# Designing a minibinder against a Rotaria TIR domain-containing protein

The target, a TIR domain-containing protein from Rotaria: MLQQQQQKHVMLSYEWQVQKLVLSIYDYLVEKQVPVWMDIKAGIPSDNLYEGIAEAVENSSCFVCFMTPDYQESDFCKQELQYAKQCNIPIIPLKLEENWSPTSWLGNEL

The starting binder, 63 residues long: QKYKFEFDLSENLKKFSELIEEYWEERYGGGKASEEVEEFIDAYDKFLDKLIEKIREIRAENQ

Computed backbone of the complex, before any changes:
Amino acid sequence: MLQQQQQKHVMLSYEWQVQKLVLSIYDYLVEKQVPVWMDIKAGIPSDNLYEGIAEAVENSSCFVCFMTPDYQESDFCKQELQYAKQCNIPIIPLKLEENWSPTSWLGNEL
Amino acid sequence: QKYKFEFDLSENLKKFSELIEEYWEERYGGGKASEEVEEFIDAYDKFLDKLIEKIREIRAENQ
Repeated sequence: MLQQQQQKHVMLSYEWQVQKLVLSIYDYLVEKQVPVWMDIKAGIPSDNLYEGIAEAVENSSCFVCFMTPDYQESDFCKQELQYAKQCNIPIIPLKLEENWSPTSWLGNEL
Repeated sequence: QKYKFEFDLSENLKKFSELIEEYWEERYGGGKASEEVEEFIDAYDKFLDKLIEKIREIRAENQ
């Protein structure tokens, strides 16, 4: 790499069960030439996942979280969102479940 | 302050997994969607337009 003139990306943070929806948004952002990061597109090895995710968060201009009950129950998603907040990354919450609102750690973070 | 629930897809999520492949075919693969999927596409595209507008606003503010 000669040099890093990459713009910071929009990070998509999600629990895997809504991955198809996330992919549709990923493709849309790519179509609109918005830099976007999604874990399955980054090619991160499974045993290096924490390091890859931390770097993705640090290089984010915007963090989009896909809120479901499963997202709220995921320790992985919790660590991602909490790190994004620690890094002062702006967060866009997307609510994906009818008759549900985030509670616990997720409700307190947003 | 924190953003809360500006973007709510919950009403359409139940049909999403059934319709997303036709959505991709119509949008990216050159196929034609059914009438039911066309209504979903219109609603979803409007959501996407609002989402990208917000993303661009945030990214511009962080320059």

The binder consisted of an N-terminal loop and two helices. Its loop ran along the target's strand from Ile92 to Lys95. Its helices covered the helical face from the target's Lys20 to Lys32, and the second reached on toward the target's Ser61 and Pro90. All structures and binding effects described here were computed, not measured.

Each variant was made from the running best, initially the starting binder, and compared with it. Its changes were carried forward only if it became the new running best.

## The binder's loops and the target's strand

The first variant had aspartate in place of Gly31, which lay between the binder's helices and made no steady target contact. It was predicted to bind about as well as the running best. Asp31 also stayed clear of the target, which probably explained the tolerance.

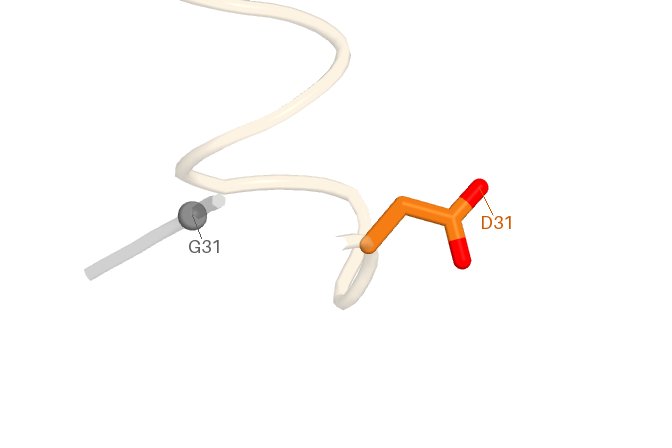
Aspartate in place of Gly31, with no target residue near enough to draw; in the close-ups, old side chains are gray, new ones orange and target residues blue. Only one of the repeated predictions is pictured each time, with dashes for its possible hydrogen bonds; the text follows the consensus of the predictions, so the two can differ.

Next came isoleucine in place of Lys4 and histidine in place of Phe7, both in the N-terminal loop. Lys4 had no stable contact, whereas Phe7 lay against the target's Ile92 and Leu94 and made a backbone hydrogen bond with its Lys95. Predicted binding held. His7 lost those contacts, but Ile4 formed a backbone hydrogen bond with the target's Ile91, perhaps in compensation.

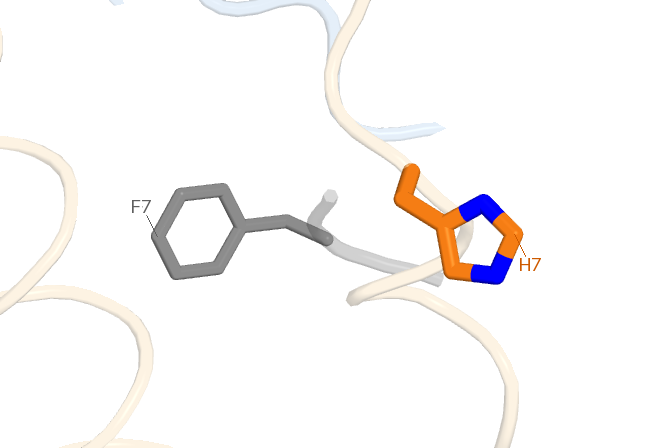
Histidine in place of Phe7, with no target residue near enough to draw.

Consider phenylalanine in place of Lys4 together with valine in place of Leu9, which touched the target's Leu21 and Leu96 and paired with its Lys95 backbone. The pair left modelled binding much as it was. Phe4 rested on the target's Ile92 and bonded to its Pro93 backbone, while Val9 touched Leu96 and bonded to that residue's backbone. The loop appeared to have an alternative way of gripping the strand.

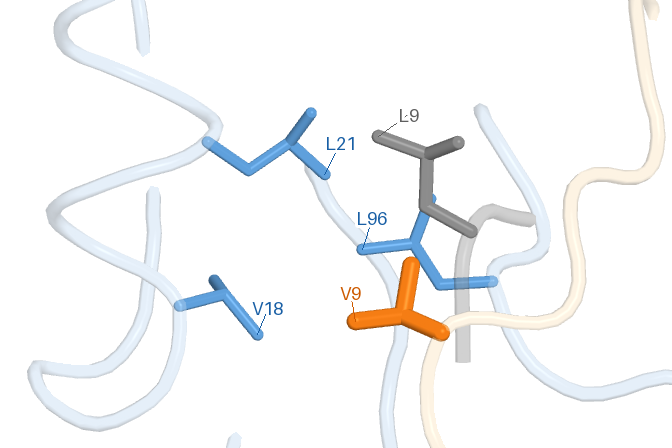
Valine in place of Leu9, with the target's Val18, Leu21 and Leu96.

## The helices and the target's helical face

Another variant had alanine in place of Leu51, a second-helix residue that rested on the target's Ile25. Relative to the running best, it was predicted to be a far poorer binder. No reliable bound arrangement emerged. Cutting leucine back to a methyl group plausibly left a cavity in the hydrophobic interface or weakened the binder's own core.

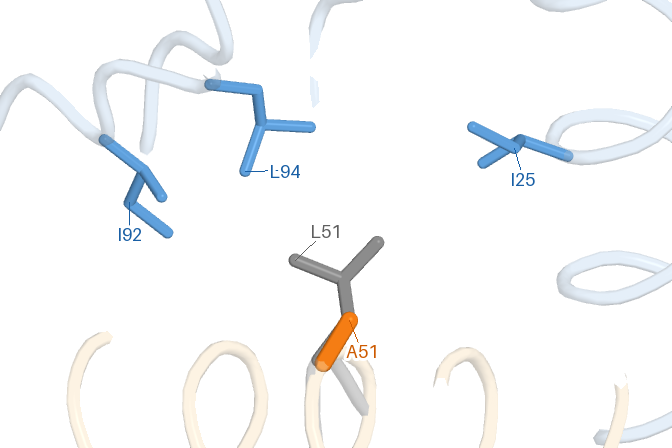
Alanine in place of Leu51, with the target's Ile25, Ile92 and Leu94.

Asparagine in place of Lys2, in the loop, was paired with leucine in place of Asp45, in the second helix. Neither old residue touched the target consistently. The prediction: binding improved, and this variant became the running best. Asn2 remained out of contact, while Leu45 settled against the target's Tyr28. A nonpolar side chain on that ring was a plausible source of the gain, though neither change was tested alone.

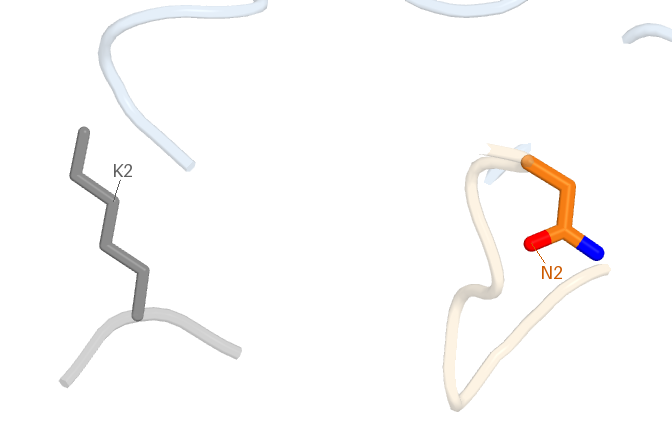
Asparagine in place of Lys2, with no target residue near enough to draw.

The next variant had methionine in place of Arg27 and phenylalanine in place of Ile58. Arg27, in the first helix, leaned on the target's Tyr28 and formed a salt bridge with its Glu31; Ile58, in the second, met the target's Cys62, Pro90 and Ile92. In silico, affinity declined. Phe58 kept the same partners, but Met27 engaged none. The lost charge pair was the more visible suspect, although the bulkier ring could also have mattered.

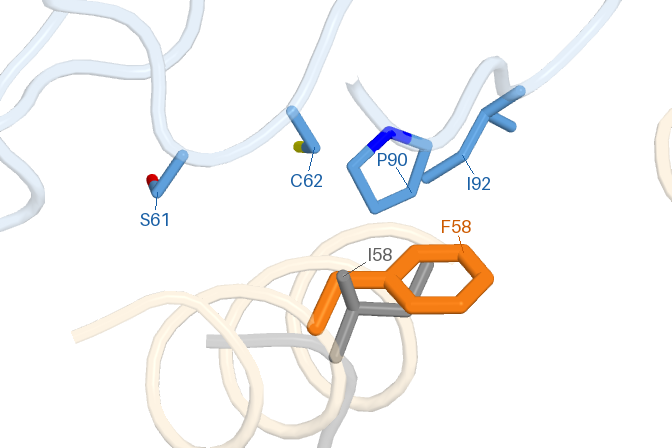
Phenylalanine in place of Ile58, with the target's Ser61, Cys62, Pro90 and Ile92.

## The first helix and the rim of the site

Valine in place of Ser10 altered the start of the first helix, where serine bonded to the target's Lys95 backbone and nestled against its Leu96, Glu97 and Glu98. This variant was expected to bind less avidly than the running best. Val10 only grazed the target's Lys95 and Glu98, and the binder's Phe5 lost several contacts. A branched side chain probably fitted poorly where the two backbones came so close.

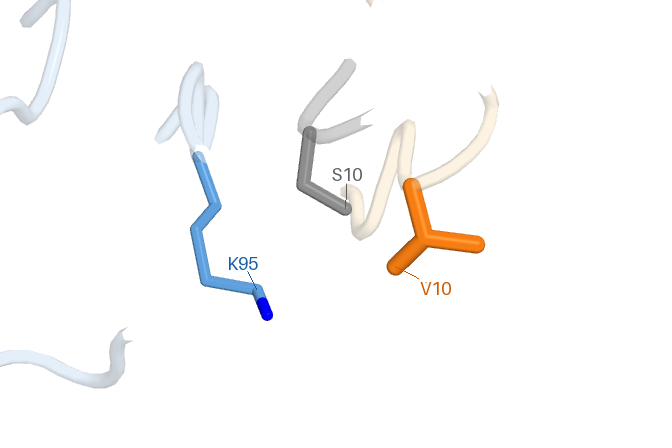
Valine in place of Ser10, with the target's Lys95.

Aspartate in place of Glu11 came with phenylalanine in place of Leu45. Glu11 brushed the target's Glu98, and Leu45 lay on its Tyr28. Computed binding worsened. Asp11 made no steady contact, Phe45 still touched the target's Tyr28, and the binder's Phe5 again lost partners. These contacts did not show which change was responsible.

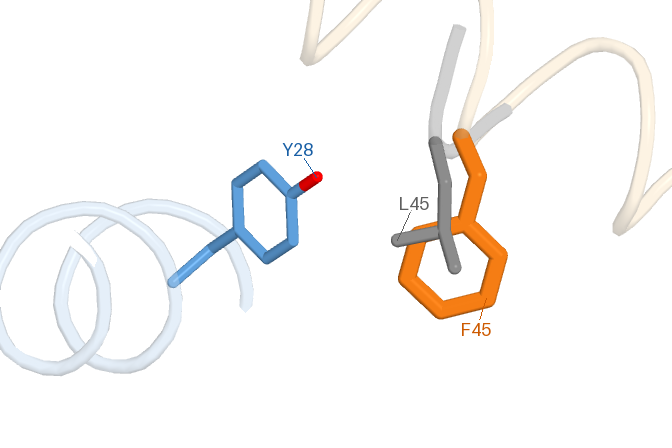
Phenylalanine in place of Leu45, with the target's Tyr28.

Take tyrosine in place of Trp24, a first-helix residue that sat against the target's Ser24. This change improved predicted binding and gave a new running best. Tyr24 kept that contact and added hydrogen bonds to the target's Ser24 backbone and to its Asp27. An aromatic ring tipped with a hydroxyl seemed to suit this polar patch better than the larger indole.

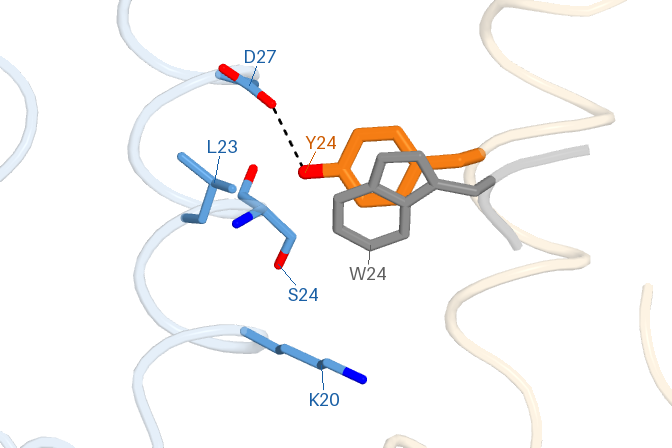
Tyrosine in place of Trp24, with the target's Lys20, Leu23, Ser24 and Asp27.

Glutamine in place of Arg27 was combined with phenylalanine in place of Leu45. Both old residues touched the target's Tyr28, and Arg27 also paired with its Glu31. Relative to the running best, the result was a much poorer binder in the model. Phe45 stayed on the ring, but Gln27 made no lasting contact, and the binder's Tyr24 lost its hold on the target's Ser24. Two neutral replacements for Arg27 had now accompanied predicted losses, suggesting that its charge mattered, although Phe45 had also appeared in two weaker variants.

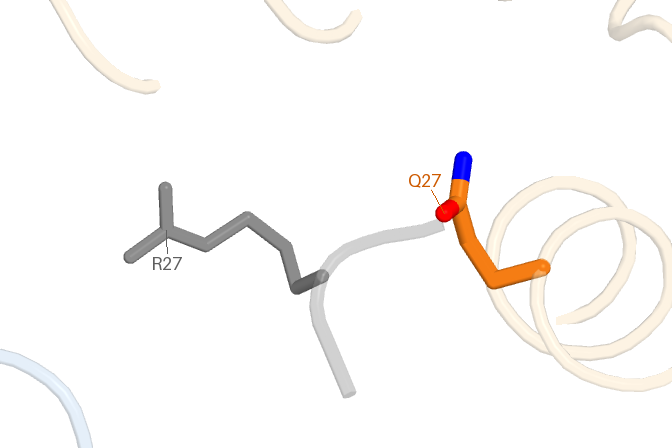
Glutamine in place of Arg27, with no target residue near enough to draw.

The following variant had glycine in place of Ser10, which adjoined the target's Lys95 to Glu98, and isoleucine in place of Phe16, which touched its Leu21 and Ser24. The computed result: binding held steady. Gly10 only skimmed the target's Leu96, and Ile16 kept the contact with its Leu21. Set beside the valine result, this suggested that position 10 tolerated losing a side chain better than gaining bulk.

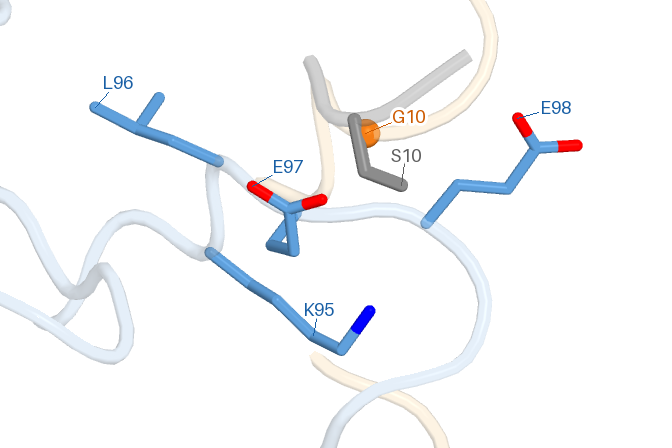
Glycine in place of Ser10, with the target's Lys95, Leu96, Glu97 and Glu98.

## The N-terminal loop and the end of the second helix

Glutamine in place of Glu6 removed a charge from a loop position with no steady target contact. In silico, affinity fell below that of the running best. Gln6 lightly touched the target's Lys95, and the binder's Phe5 lost contact with the target's Met67, Lys95 and Pro102. Similar Phe5 losses had been tolerated before, so the cause remained unclear.

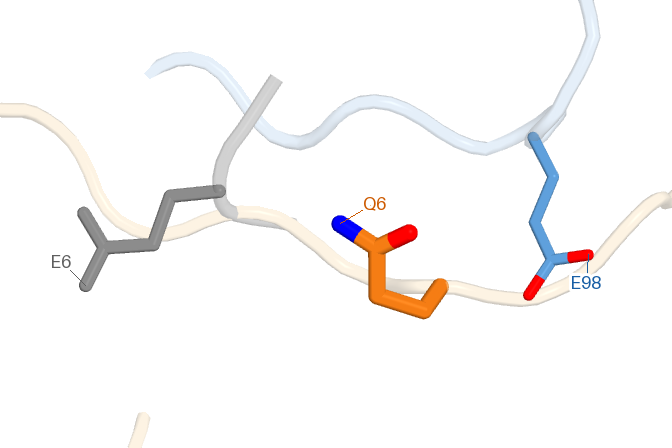
Glutamine in place of Glu6, with the target's Glu98.

Glutamate in place of Ile20 came with lysine in place of Arg59. Ile20, in the first helix, scarcely reached the target's Ser24. Arg59, late in the second, touched the target's Pro35 and hydrogen-bonded to its Ser61 and Lys8 backbone. The variant was predicted to bind more avidly and became the running best. Glu20 formed a salt bridge with the target's Lys20, while Lys59 kept the backbone bond and lay against the target's Ser61. The new charge pair was a likely contributor, but was never isolated.

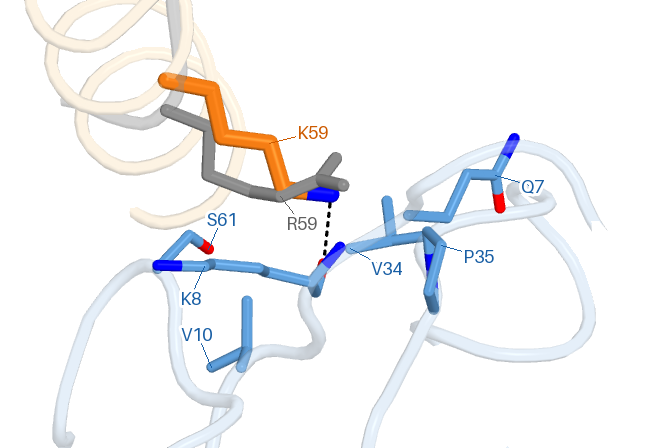
Lysine in place of Arg59, with the target's Lys8, Val10, Pro35 and Ser61.

Two second-helix changes followed: valine in place of Ile52, which touched the target's Tyr28, Leu29 and Lys32, and glutamine in place of Asn62, which grazed its Ser61 and Pro90. Modelled binding held. Val52 reached only the target's Tyr28, but the binder's Ile55 picked up the target's Leu29, and Gln62 bonded to its Ser61 backbone. Gains and losses may have cancelled.

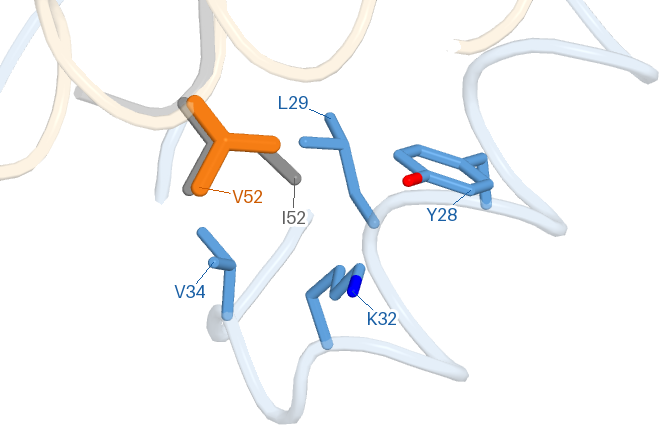
Valine in place of Ile52, with the target's Tyr28, Leu29, Lys32 and Val34.

Now consider valine in place of Tyr3, which rested on the target's Leu110, with glutamine in place of the non-contacting Glu6. Together they left predicted binding about the same. Val3 just brushed the target's Pro102, and Gln6 stayed clear, suggesting that the tyrosine's peripheral contact was dispensable.

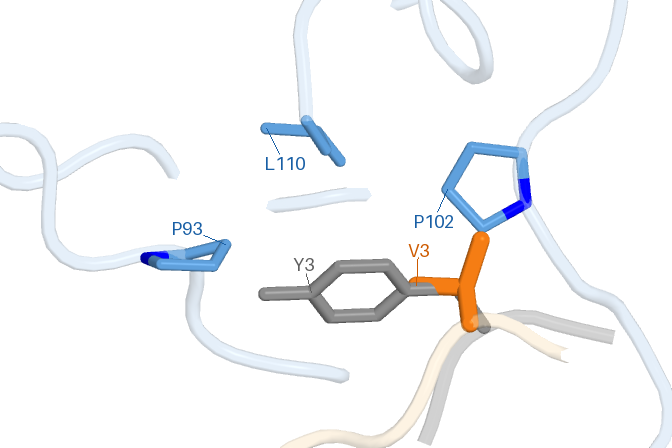
Valine in place of Tyr3, with the target's Pro93, Pro102 and Leu110.

Arginine in place of Leu9 was paired with arginine in place of Lys59. Leu9 lay on the target's Leu94 and Leu96 and bonded to its Lys95 backbone; Lys59 met the target's Lys8 and Ser61. Relative to the running best, this was predicted to be a far poorer binder. Arg59 recovered its original contacts, whereas Arg9 held none and the loop's contacts shifted. Since earlier running bests had carried Arg59, the likelier cause was a charge at the hydrophobic position 9.

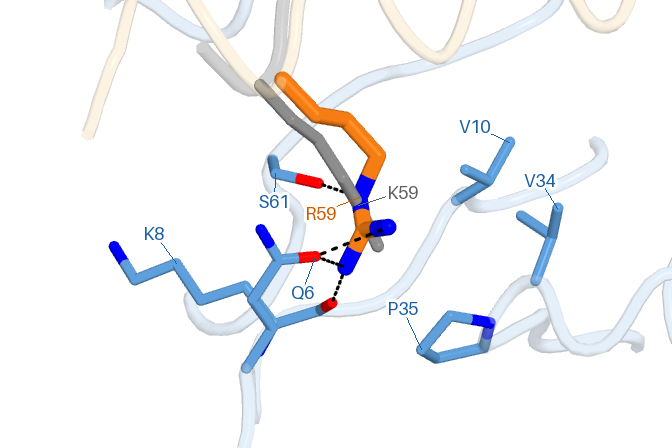
Arginine in place of Lys59, with the target's Lys8, Val10, Pro35 and Ser61.

Glutamine in place of Glu6, which still had no steady partner, was also tried alone on this running best. Its computed affinity was on par. Gln6 made no steady contact either, so the earlier decline apparently depended on the surrounding design.

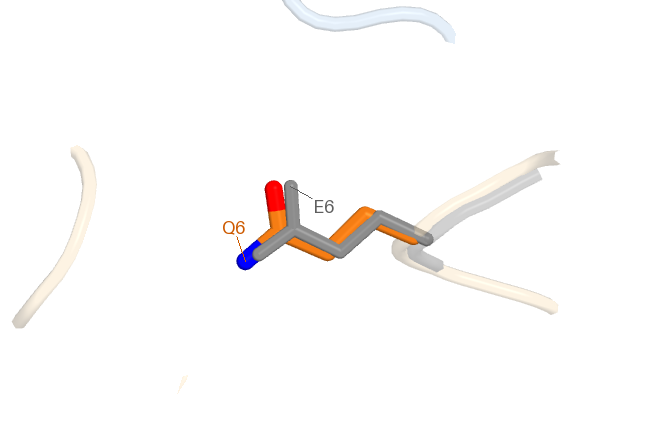
Glutamine in place of Glu6, with no target residue near enough to draw.

## What the target wants from a binder

The overall best design carried Asn2, Glu20, Tyr24, Leu45 and Lys59. It was predicted to bind far better than the starting binder, with a confidently modelled interface.

Its sequence: QNYKFEFDLSENLKKFSELEEEYYEERYGGGKASEEVEEFIDAYLKFLDKLIEKIREIKAENQ

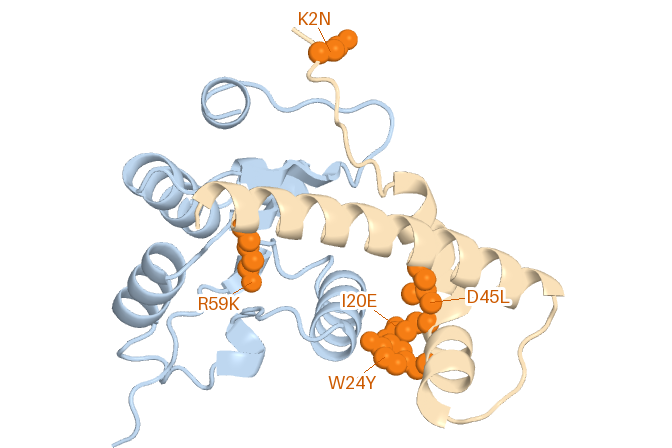
The final complex, with the target pale blue, the binder pale orange and the side chains that differ from the start as orange spheres.

The predictions favored a hydrophobic center. The binder's Leu51 finished against the target's Ile92 and Leu94, and its Leu9 against the target's Leu94 and Leu96, with the binder's Phe5 and Phe7 lining the same strand. Backbone pairing along that strand, a small residue at binder position 10, and leucine at position 45 over the target's Tyr28 also featured in the favored design.

At the rim, the predictions favored matched polar partners: the binder's Tyr24 for the target's Asp27 and, on less direct evidence, the binder's Arg27 for the target's Glu31 and the binder's Glu20 for the target's Lys20. They argued against alanine at binder position 51 and valine at 10. From paired changes only, they also cautioned against a charge at 9, a neutral residue at 27 and phenylalanine at 45.